Side-chain substitutions in a minibinder for a PepSY-like protein

The target was the PepSY-like beta-lactamase-inhibitor from Bacteroidota.

Target sequence: MKLRIKLIISSLFLFIGVSNLSQAQRINANNLEQPSDATARELITVNGSDNNRTENTAVKALFSTLFPNATSPQWSQNASNSFVSFLNNGRRASACFSAKGKLNYAITTCELDQLPKELRKMINKRYKTYSLFNATQIMAYGETAWQAILENETGFITLKYTPDGIEEIQQVKK

Starting binder sequence: LDEEMASEPIPLPLGLDHVAFFHFEPGKVRIFILDIKTLKNQFYWMDVDDELARKILDAFKELQKQ

Here is the predicted structure of the unmutated complex.
């Protein structure tokens, strides 16, 4: 089961790696290459390689401080980082911590009503032909940002919100 | 497909710099890869039959039980 999971996921990411010429692409399932077992393990070690716990006391302490209401934590590690998937007040979240007990990043999914008011107003006012495809709060490198991915028939637009304002950081055609 | 899994994208950390999201729709799985440094995404989709969609969905359910 776990090895077959790694093969399926690794085949998708191997294809993505060799097809990185376009920001939006169709994947043909019949053309997926099957990676070697060694390549598959290397590509997905952070999510399929460990028991559900971490021995790092500094990471545990920081996680409990940052996410005191977290439930269902699922831990994995490599030599340098600890990863956790969890529910943050019922929302899917993921975080990465360094071995020294510092936060590298945390990502929490958001619904539209959980985005900052300025971002919601901009979406409703200027992007009426788009739907919200995904929204996240991202904490990384000492900064916090919100991201909204909007979609219509022609493509995707990504908005970034910080206290400095709203920026359209990406437009991708299908 | 299990509607609870199909109703929101599922994040999968890919190490220090990337997080993948999987979103399951009828006949399609959508994948987008977030670059943590730039906050930009690469977008992919794959047409899937019910058998392949079930295999991928079951794989993510198994990872979540760990």
């Amino acid at each position: 089961m776990k090895l077959r999971i790694k093969l399926i996921i690794s085949s998708l990411f191997l294809f993505i790696g060799v097809s990185n010429l376009s920001q939006a692409q169709r994947i043909n399932a019949n053309n997926l290459e099957q990676p070697s077992d060694a390549t598959a393990r290397e590509l997905i070690t952070v999510n399929g390689s460990d028991n559900n716990r971490t021995e790092n006391t500094a990471v545990k302490a920081l996680f409990s401080t940052l996410f005191p209401n977290a439930t269902s934590p699922q831990w994995s590690q490599n030599a340098s980082n600890s990863f956790v998937s969890f529910l943050n007040n019922g929302r899917r979240a993921s975080a990465c911590f360094s071995a020294k007990g510092k936060l590298n990043y945390a990502i929490t999914t958001c619904e539209l009503d959980q985005l900052p008011k300025e971002l919601r107003k901009m979406i409703n006012k200027r992007y009426k032909t788009y739907s919200l495809f995904n929204a996240t709060q991202i904490m990384a490198y000492g900064e916090t940002a919100w991201q909204a991915i909007l979609e219509n028939e022609t493509g995707f637009i990504t908005l970034k919100y910080t206290p400095d304002g709203i920026e359209e950081i990406q437009q991708v055609k299908k | 497909l299990d509607e609870e899994m199909a109703s929101e994208p599922i994040p999968l950390p890919l190490g220090l710099d990337h997080v993948a999201f999987f979103h399951f729709e009828p006949g399609k799985v959508r994948i987008f890869i977030l670059d943590i440094k730039t906050l930009k995404n690469q977008f992919y989709w794959m047409d899937v039959d019910d058998e392949l969609a079930r295999k991928i969905l079951d794989a993510f359910k198994e990872l979540q039980k760990q």

All structures and outcomes described here were predicted by computation, and none was tested experimentally.

The first mutant, L16F/Q42Y, came out level in the prediction with the starting binder, which remained the reference, the best design so far. Phenylalanine at loop position 16 lay against target N104, as leucine had. Tyrosine at strand position 42 rested on target Q23, which glutamine had only grazed, but the two rings together brought no net advantage.

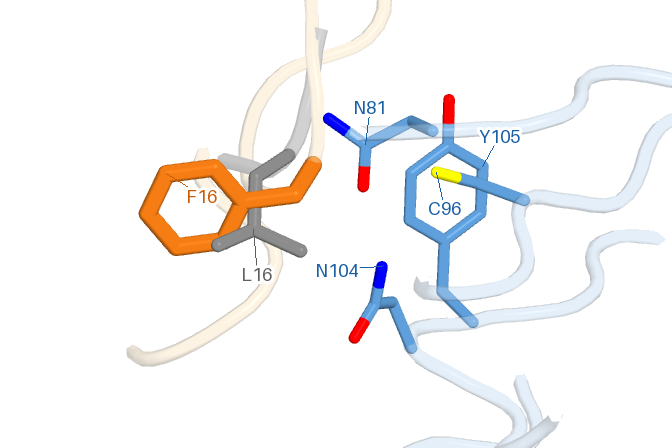
L16F is shown with the old side chain in gray, the new one in orange and target N81, C96, N104 and Y105 in blue. Only one of the repeated predictions is pictured each time, with dashes for its possible hydrogen bonds; only those that persist from model to model count as bonds in the text.

Q42S left predicted binding about the same. Glutamine had brushed target N20, S22 and Q23, and the shorter serine brushed only Q23, suggesting that these glancing contacts contributed little.

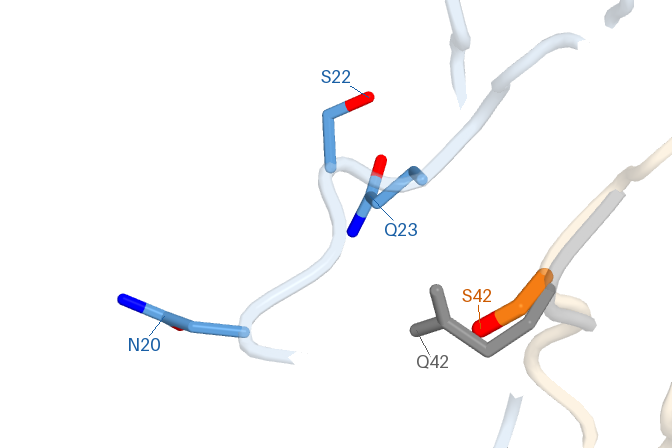
Q42S is shown with target N20, S22 and Q23.

The mutant L16D/A20R was predicted to bind more tightly. Aspartate gave up leucine's packing against target N104 and touched its surroundings only lightly. In the binder's second strand, alanine had rested on target F13, whereas the long arginine donated hydrogen bonds to the target backbone at L43 and T45. The binder also shifted, bringing its P11 against target I107 and T109. The new bonds may have helped, but neither substitution was tested alone. Both were carried into the new reference.

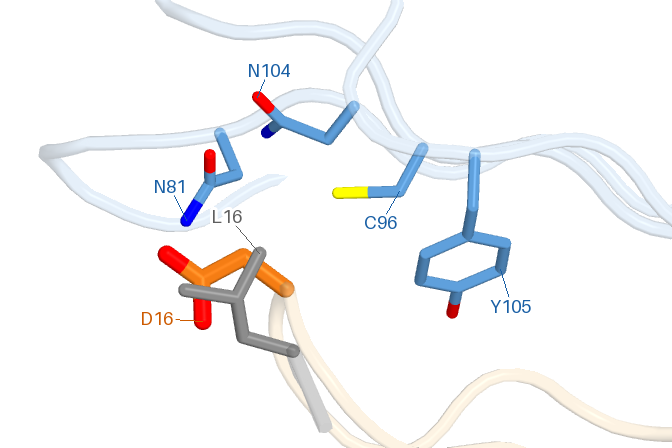
L16D is shown with target N81, C96, N104 and Y105.

The calculation was indifferent to L39M, in the binder's fourth strand. Methionine preserved leucine's contacts with target I138 and K160 and its backbone hydrogen bond to target Q147, and added packing against target A145 and Q147. Either hydrophobic side chain apparently served this patch.

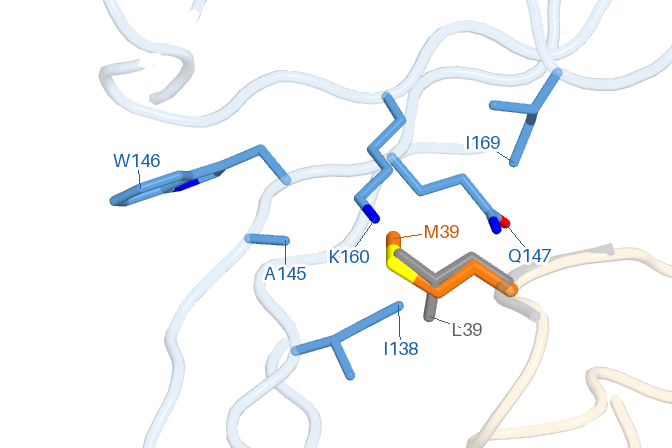
L39M is shown among target I138, A145, W146, Q147, K160 and I169.

Q64R made no appreciable difference to the prediction. Neither side chain at this position in the binder's second helix held a lasting contact with the target, so the added charge had no evident partner.

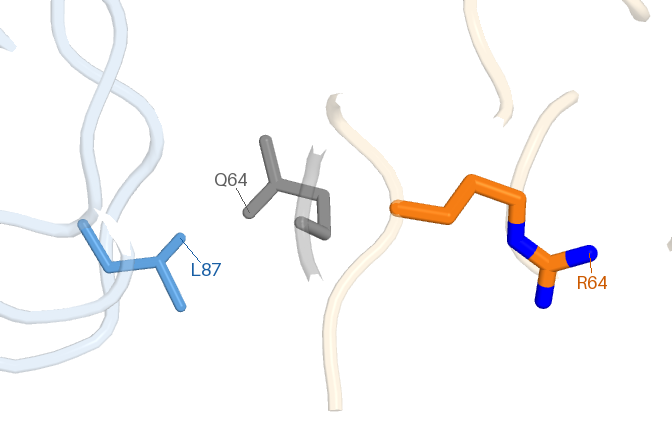
Q64R is shown with target L87.

With N41R, computed binding was essentially unchanged. Asparagine in the fourth strand had hydrogen-bonded to target Q147 and, through the backbone, to target Q170. Arginine kept both links, added bonds to target N134 and T136, and lay against target I149. Binder F21 and F32 meanwhile lost contact with target N134 and I149, respectively, which may have offset the gain.

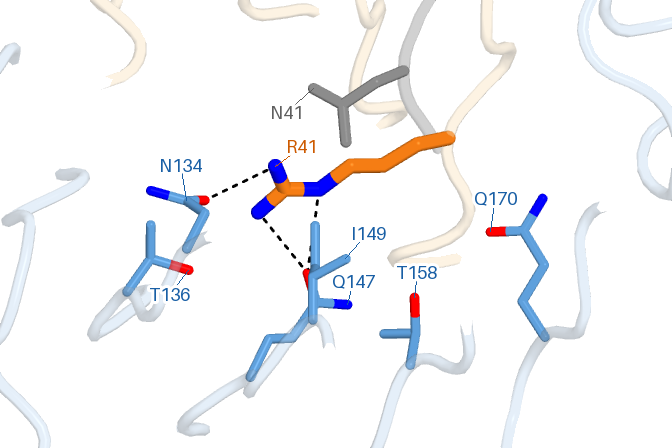
N41R is shown among target N134, T136, Q147, I149, T158 and Q170.

F22M was neither favored nor disfavored by the calculation. Phenylalanine in the second strand had skimmed target L43, and the flexible methionine settled against target I44. Other contacts came and went, the losses including a salt bridge between binder E8 and target R92.

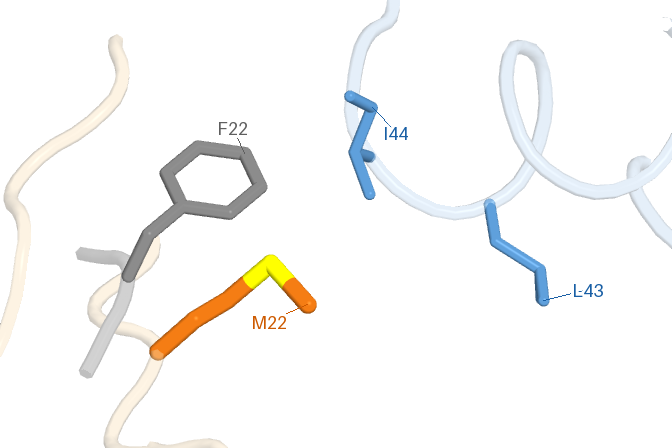
F22M is shown with target L43 and I44.

P11G was predicted to bind about as well as the reference. Proline in the first strand had rested against target R92, I107 and T109, while glycine made a backbone hydrogen bond to target S94. This bond and new ones from binder D16 and D17 possibly compensated for the lost contacts.

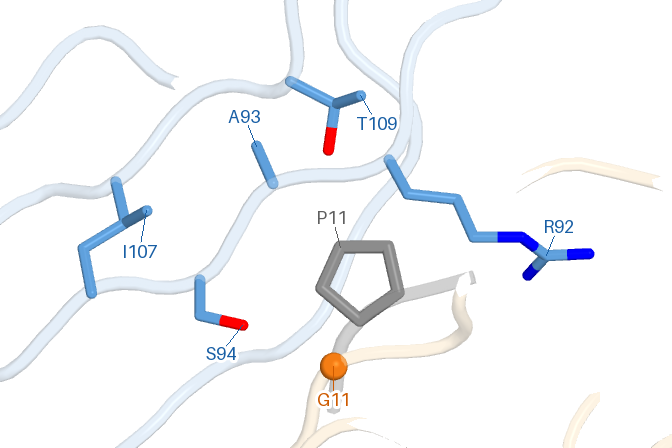
P11G is shown with target R92, A93, S94, I107 and T109.

The pair L12M/F60L came out even in the prediction. Strand position 12 had only marginal contacts with either side chain. In the second helix, leucine reached target I44 where phenylalanine had lacked a stable partner, but the pair gained nothing overall.

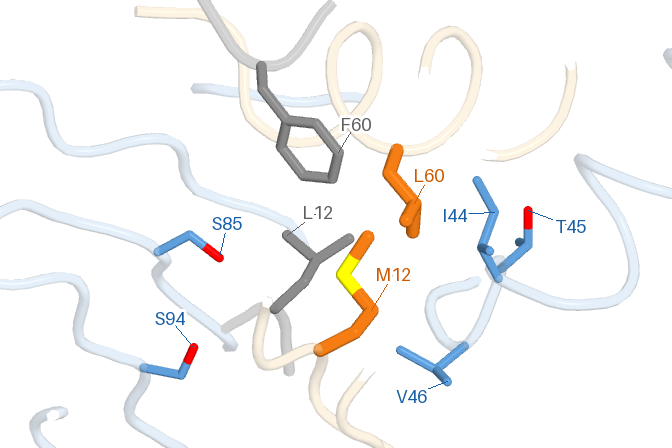
L12M/F60L is shown with target I44, T45, V46, S85 and S94.

L39S/Q42W was predicted to bind more weakly and was not kept. Serine still touched target K160 and formed a hydrogen bond with it, but lost leucine's packing on target I138 and the backbone bond to target Q147. Tryptophan found no consistent contact, and the binder shifted. Since methionine had been tolerated at position 39, the loss of a sizeable hydrophobic side chain was a plausible cause, although the bulky tryptophan could also have been responsible.

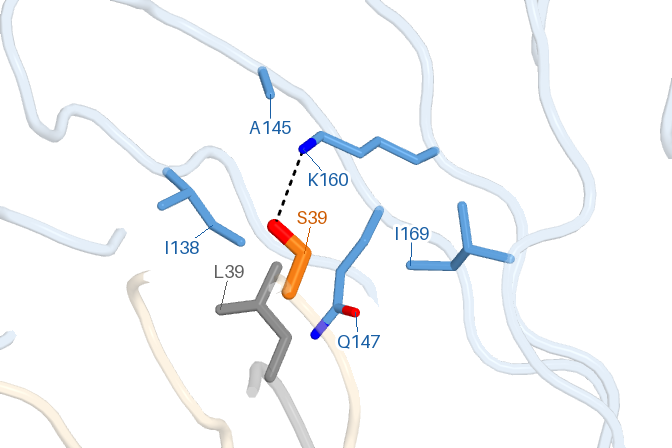
L39S is shown among target I138, A145, Q147, K160 and I169.

Q66L, at the binder's C-terminus, had little effect on predicted binding. Glutamine had made hydrogen bonds with target N52 and Q74, whereas leucine merely grazed Q74. Such bonds at a chain end compete with water and may have been worth little.

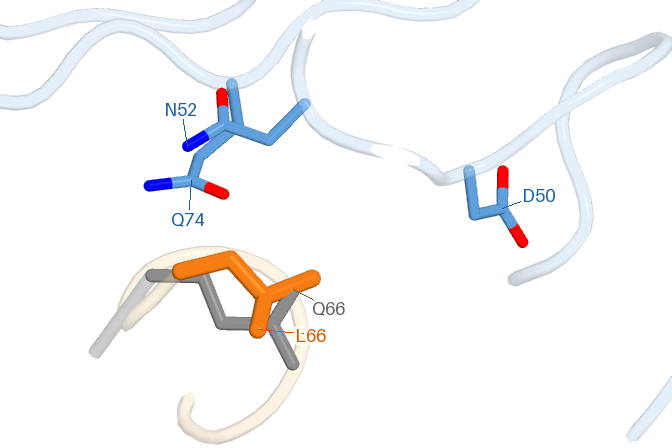
Q66L is shown with target D50, N52 and Q74, the old binder superimposed on the new pose.

For W45Y, the calculation showed no preference. Tryptophan had no persistent target contact in this reference. Tyrosine lay against target A24, and its backbone paired with that of target Q25 and I27. The contacts did not explain why this closer association brought no benefit.

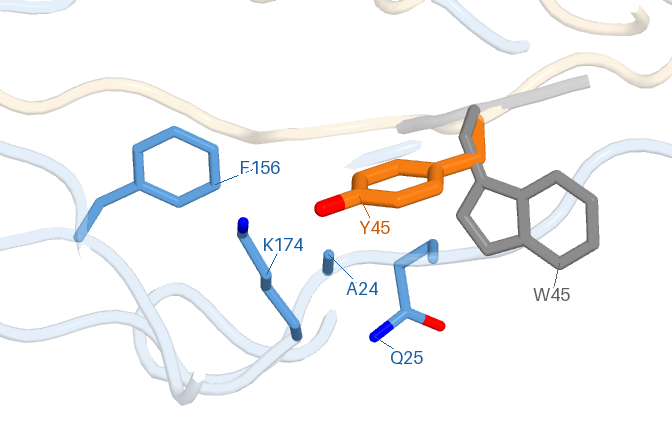
W45Y is shown with target A24, Q25, F156 and K174, the old binder superimposed on the new pose.

F60Y roughly matched the reference in the prediction. Unlike phenylalanine, tyrosine engaged the target, touching V46 and hydrogen-bonding to R92. The cost of stripping water from these polar groups may have cancelled the benefit.

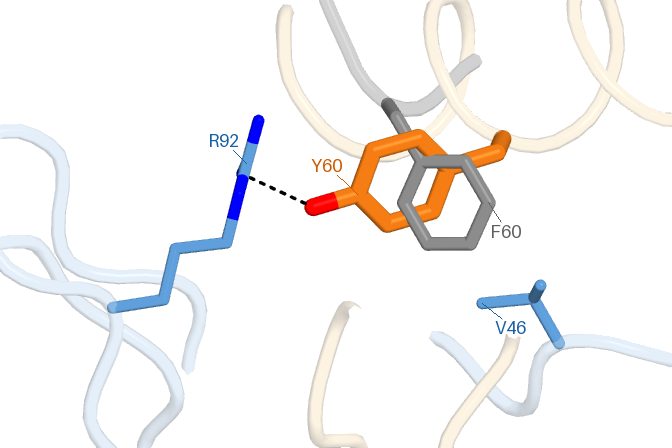
F60Y is shown with target V46 and R92.

F32N came out ahead in the prediction and became the reference. Phenylalanine in the third strand had lain against target F133, N134 and I149. Asparagine retained the F133 contact and hydrogen-bonded to N134, suggesting that an amide suited this partly polar spot better than a large ring. The pose also shifted, with binder H23 meeting target N134 and binder F43 meeting target A24, so part of the benefit may have been indirect.

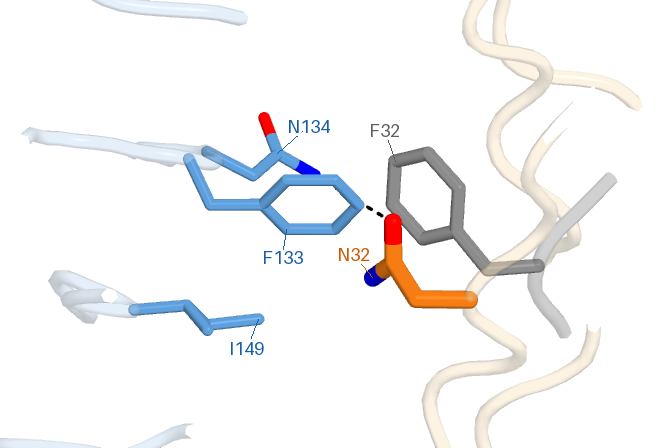
F32N is shown with target F133, N134 and I149.

Predicted binding hardly moved with L52Q. Leucine in the second helix had only skirted target A29, and glutamine did the same with target A29 and N30, as expected of a peripheral position.

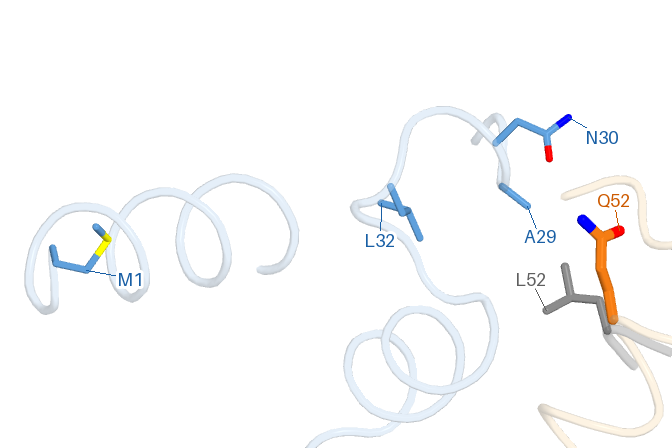
L52Q is shown with target M1, A29, N30 and L32.

W45Y, repeated on the reference that now carried F32N, was again neutral in the calculation. Here tryptophan already paired its backbone with target Q25 and I27. Tyrosine preserved that pairing and the packing against target Q25 and R26, losing only target A24, so either aromatic ring seemed adequate.

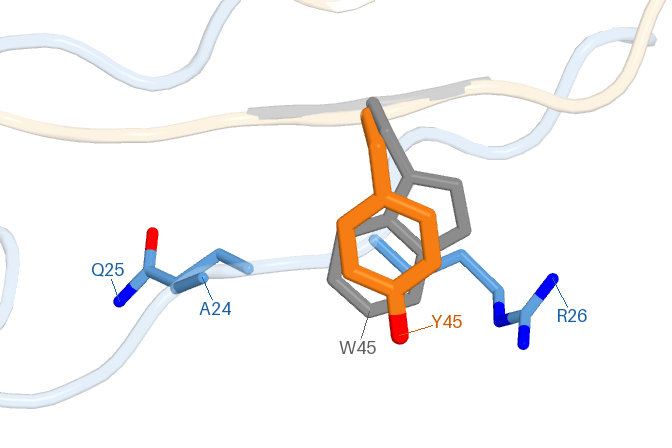
W45Y is shown with target A24, Q25 and R26.

Q66R came out neither ahead nor behind in the prediction. Glutamine now made only faint contact with target N52 and Q74, and arginine just reached Q74, again suggesting a minor role for the terminus.

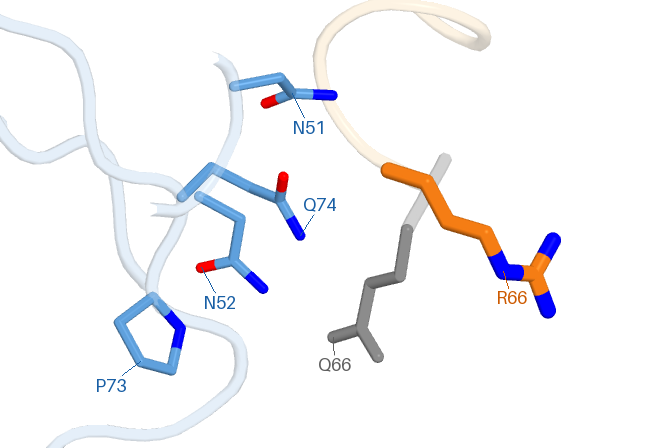
Q66R is shown with target N51, N52, P73 and Q74.

The charge reversal E8R left computed binding much as it was. Glutamate in this binder loop had rested on target R92 and hydrogen-bonded to target T109. Arginine gave up those contacts but kept a backbone bond to R92 and formed a salt bridge with target E111. With both charges nearby on the target, either charge could apparently be accommodated.

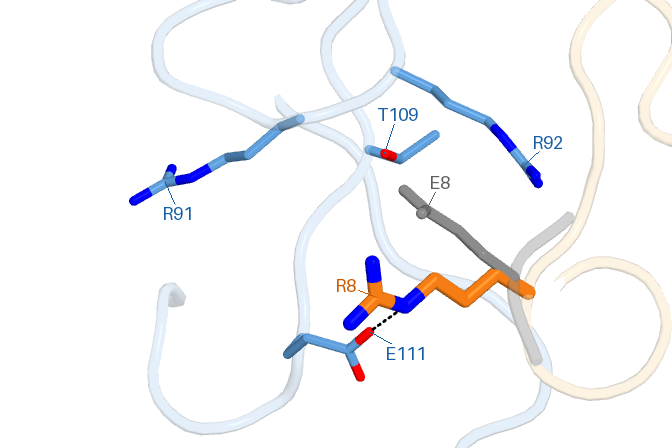
E8R is shown with target R91, R92, T109 and E111.

The calculation favored F60V, and it was kept. Neither phenylalanine nor valine made lasting contact with the target, so direct contacts did not explain the result. Elsewhere, binder P11 and L14 gained packing against target S94 and F13, respectively, and binder R20 bonded to the backbone of target I9. The small valine may have allowed an adjustment that tyrosine, or leucine alongside L12M, did not.

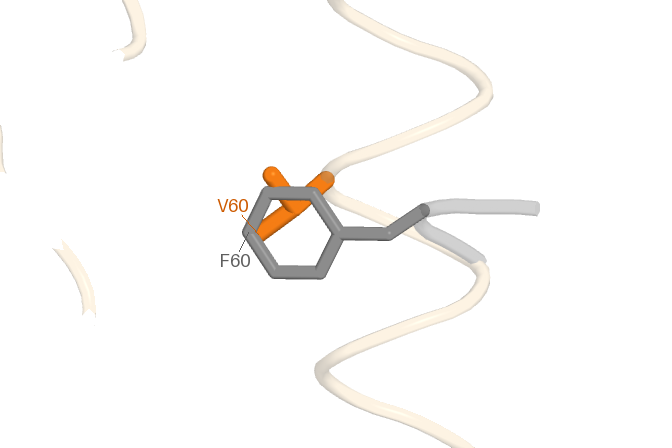
F60V is shown with no target residue near enough to be drawn.

The best design overall carried L16D/A20R/F32N/F60V. It came out far ahead of the starting binder in the prediction, and its interface was modelled with confidence.

Final binder sequence: LDEEMASEPIPLPLGDDHVRFFHFEPGKVRINILDIKTLKNQFYWMDVDDELARKILDAVKELQKQ

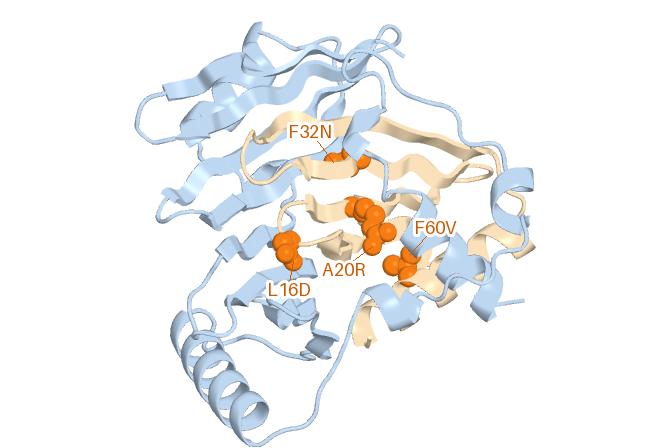
The final complex is shown with the target in pale blue, the binder in pale orange and the side chains that differ from the start as orange spheres.

The predictions favored a binder whose fourth strand carried much of the interface. Its F43 and W45 paired backbones with target Q25 and I27, and F43, which was never varied, lay among target A24, F133, I149, F156 and V172. On that strand, position 45 accepted tryptophan or tyrosine, position 41 accepted asparagine or arginine as a hydrogen-bonding partner for target Q147, and position 39 accepted hydrophobic leucine or methionine against target I138.

Beyond that strand, the calculation preferred asparagine at binder position 32, facing target N134, and the compact valine at position 60. It also favored aspartate at 16 together with arginine at 20, which in the final model bonded to target N78 and N81 and to the target backbone, respectively. Substitutions at binder positions 8, 52, 64 and 66 offered no advantage, and added contacts alone were often not enough. The predictions argued against keeping a large aromatic ring at 32 or 60, and against combining a small polar residue at 39 with a bulky tryptophan at 42.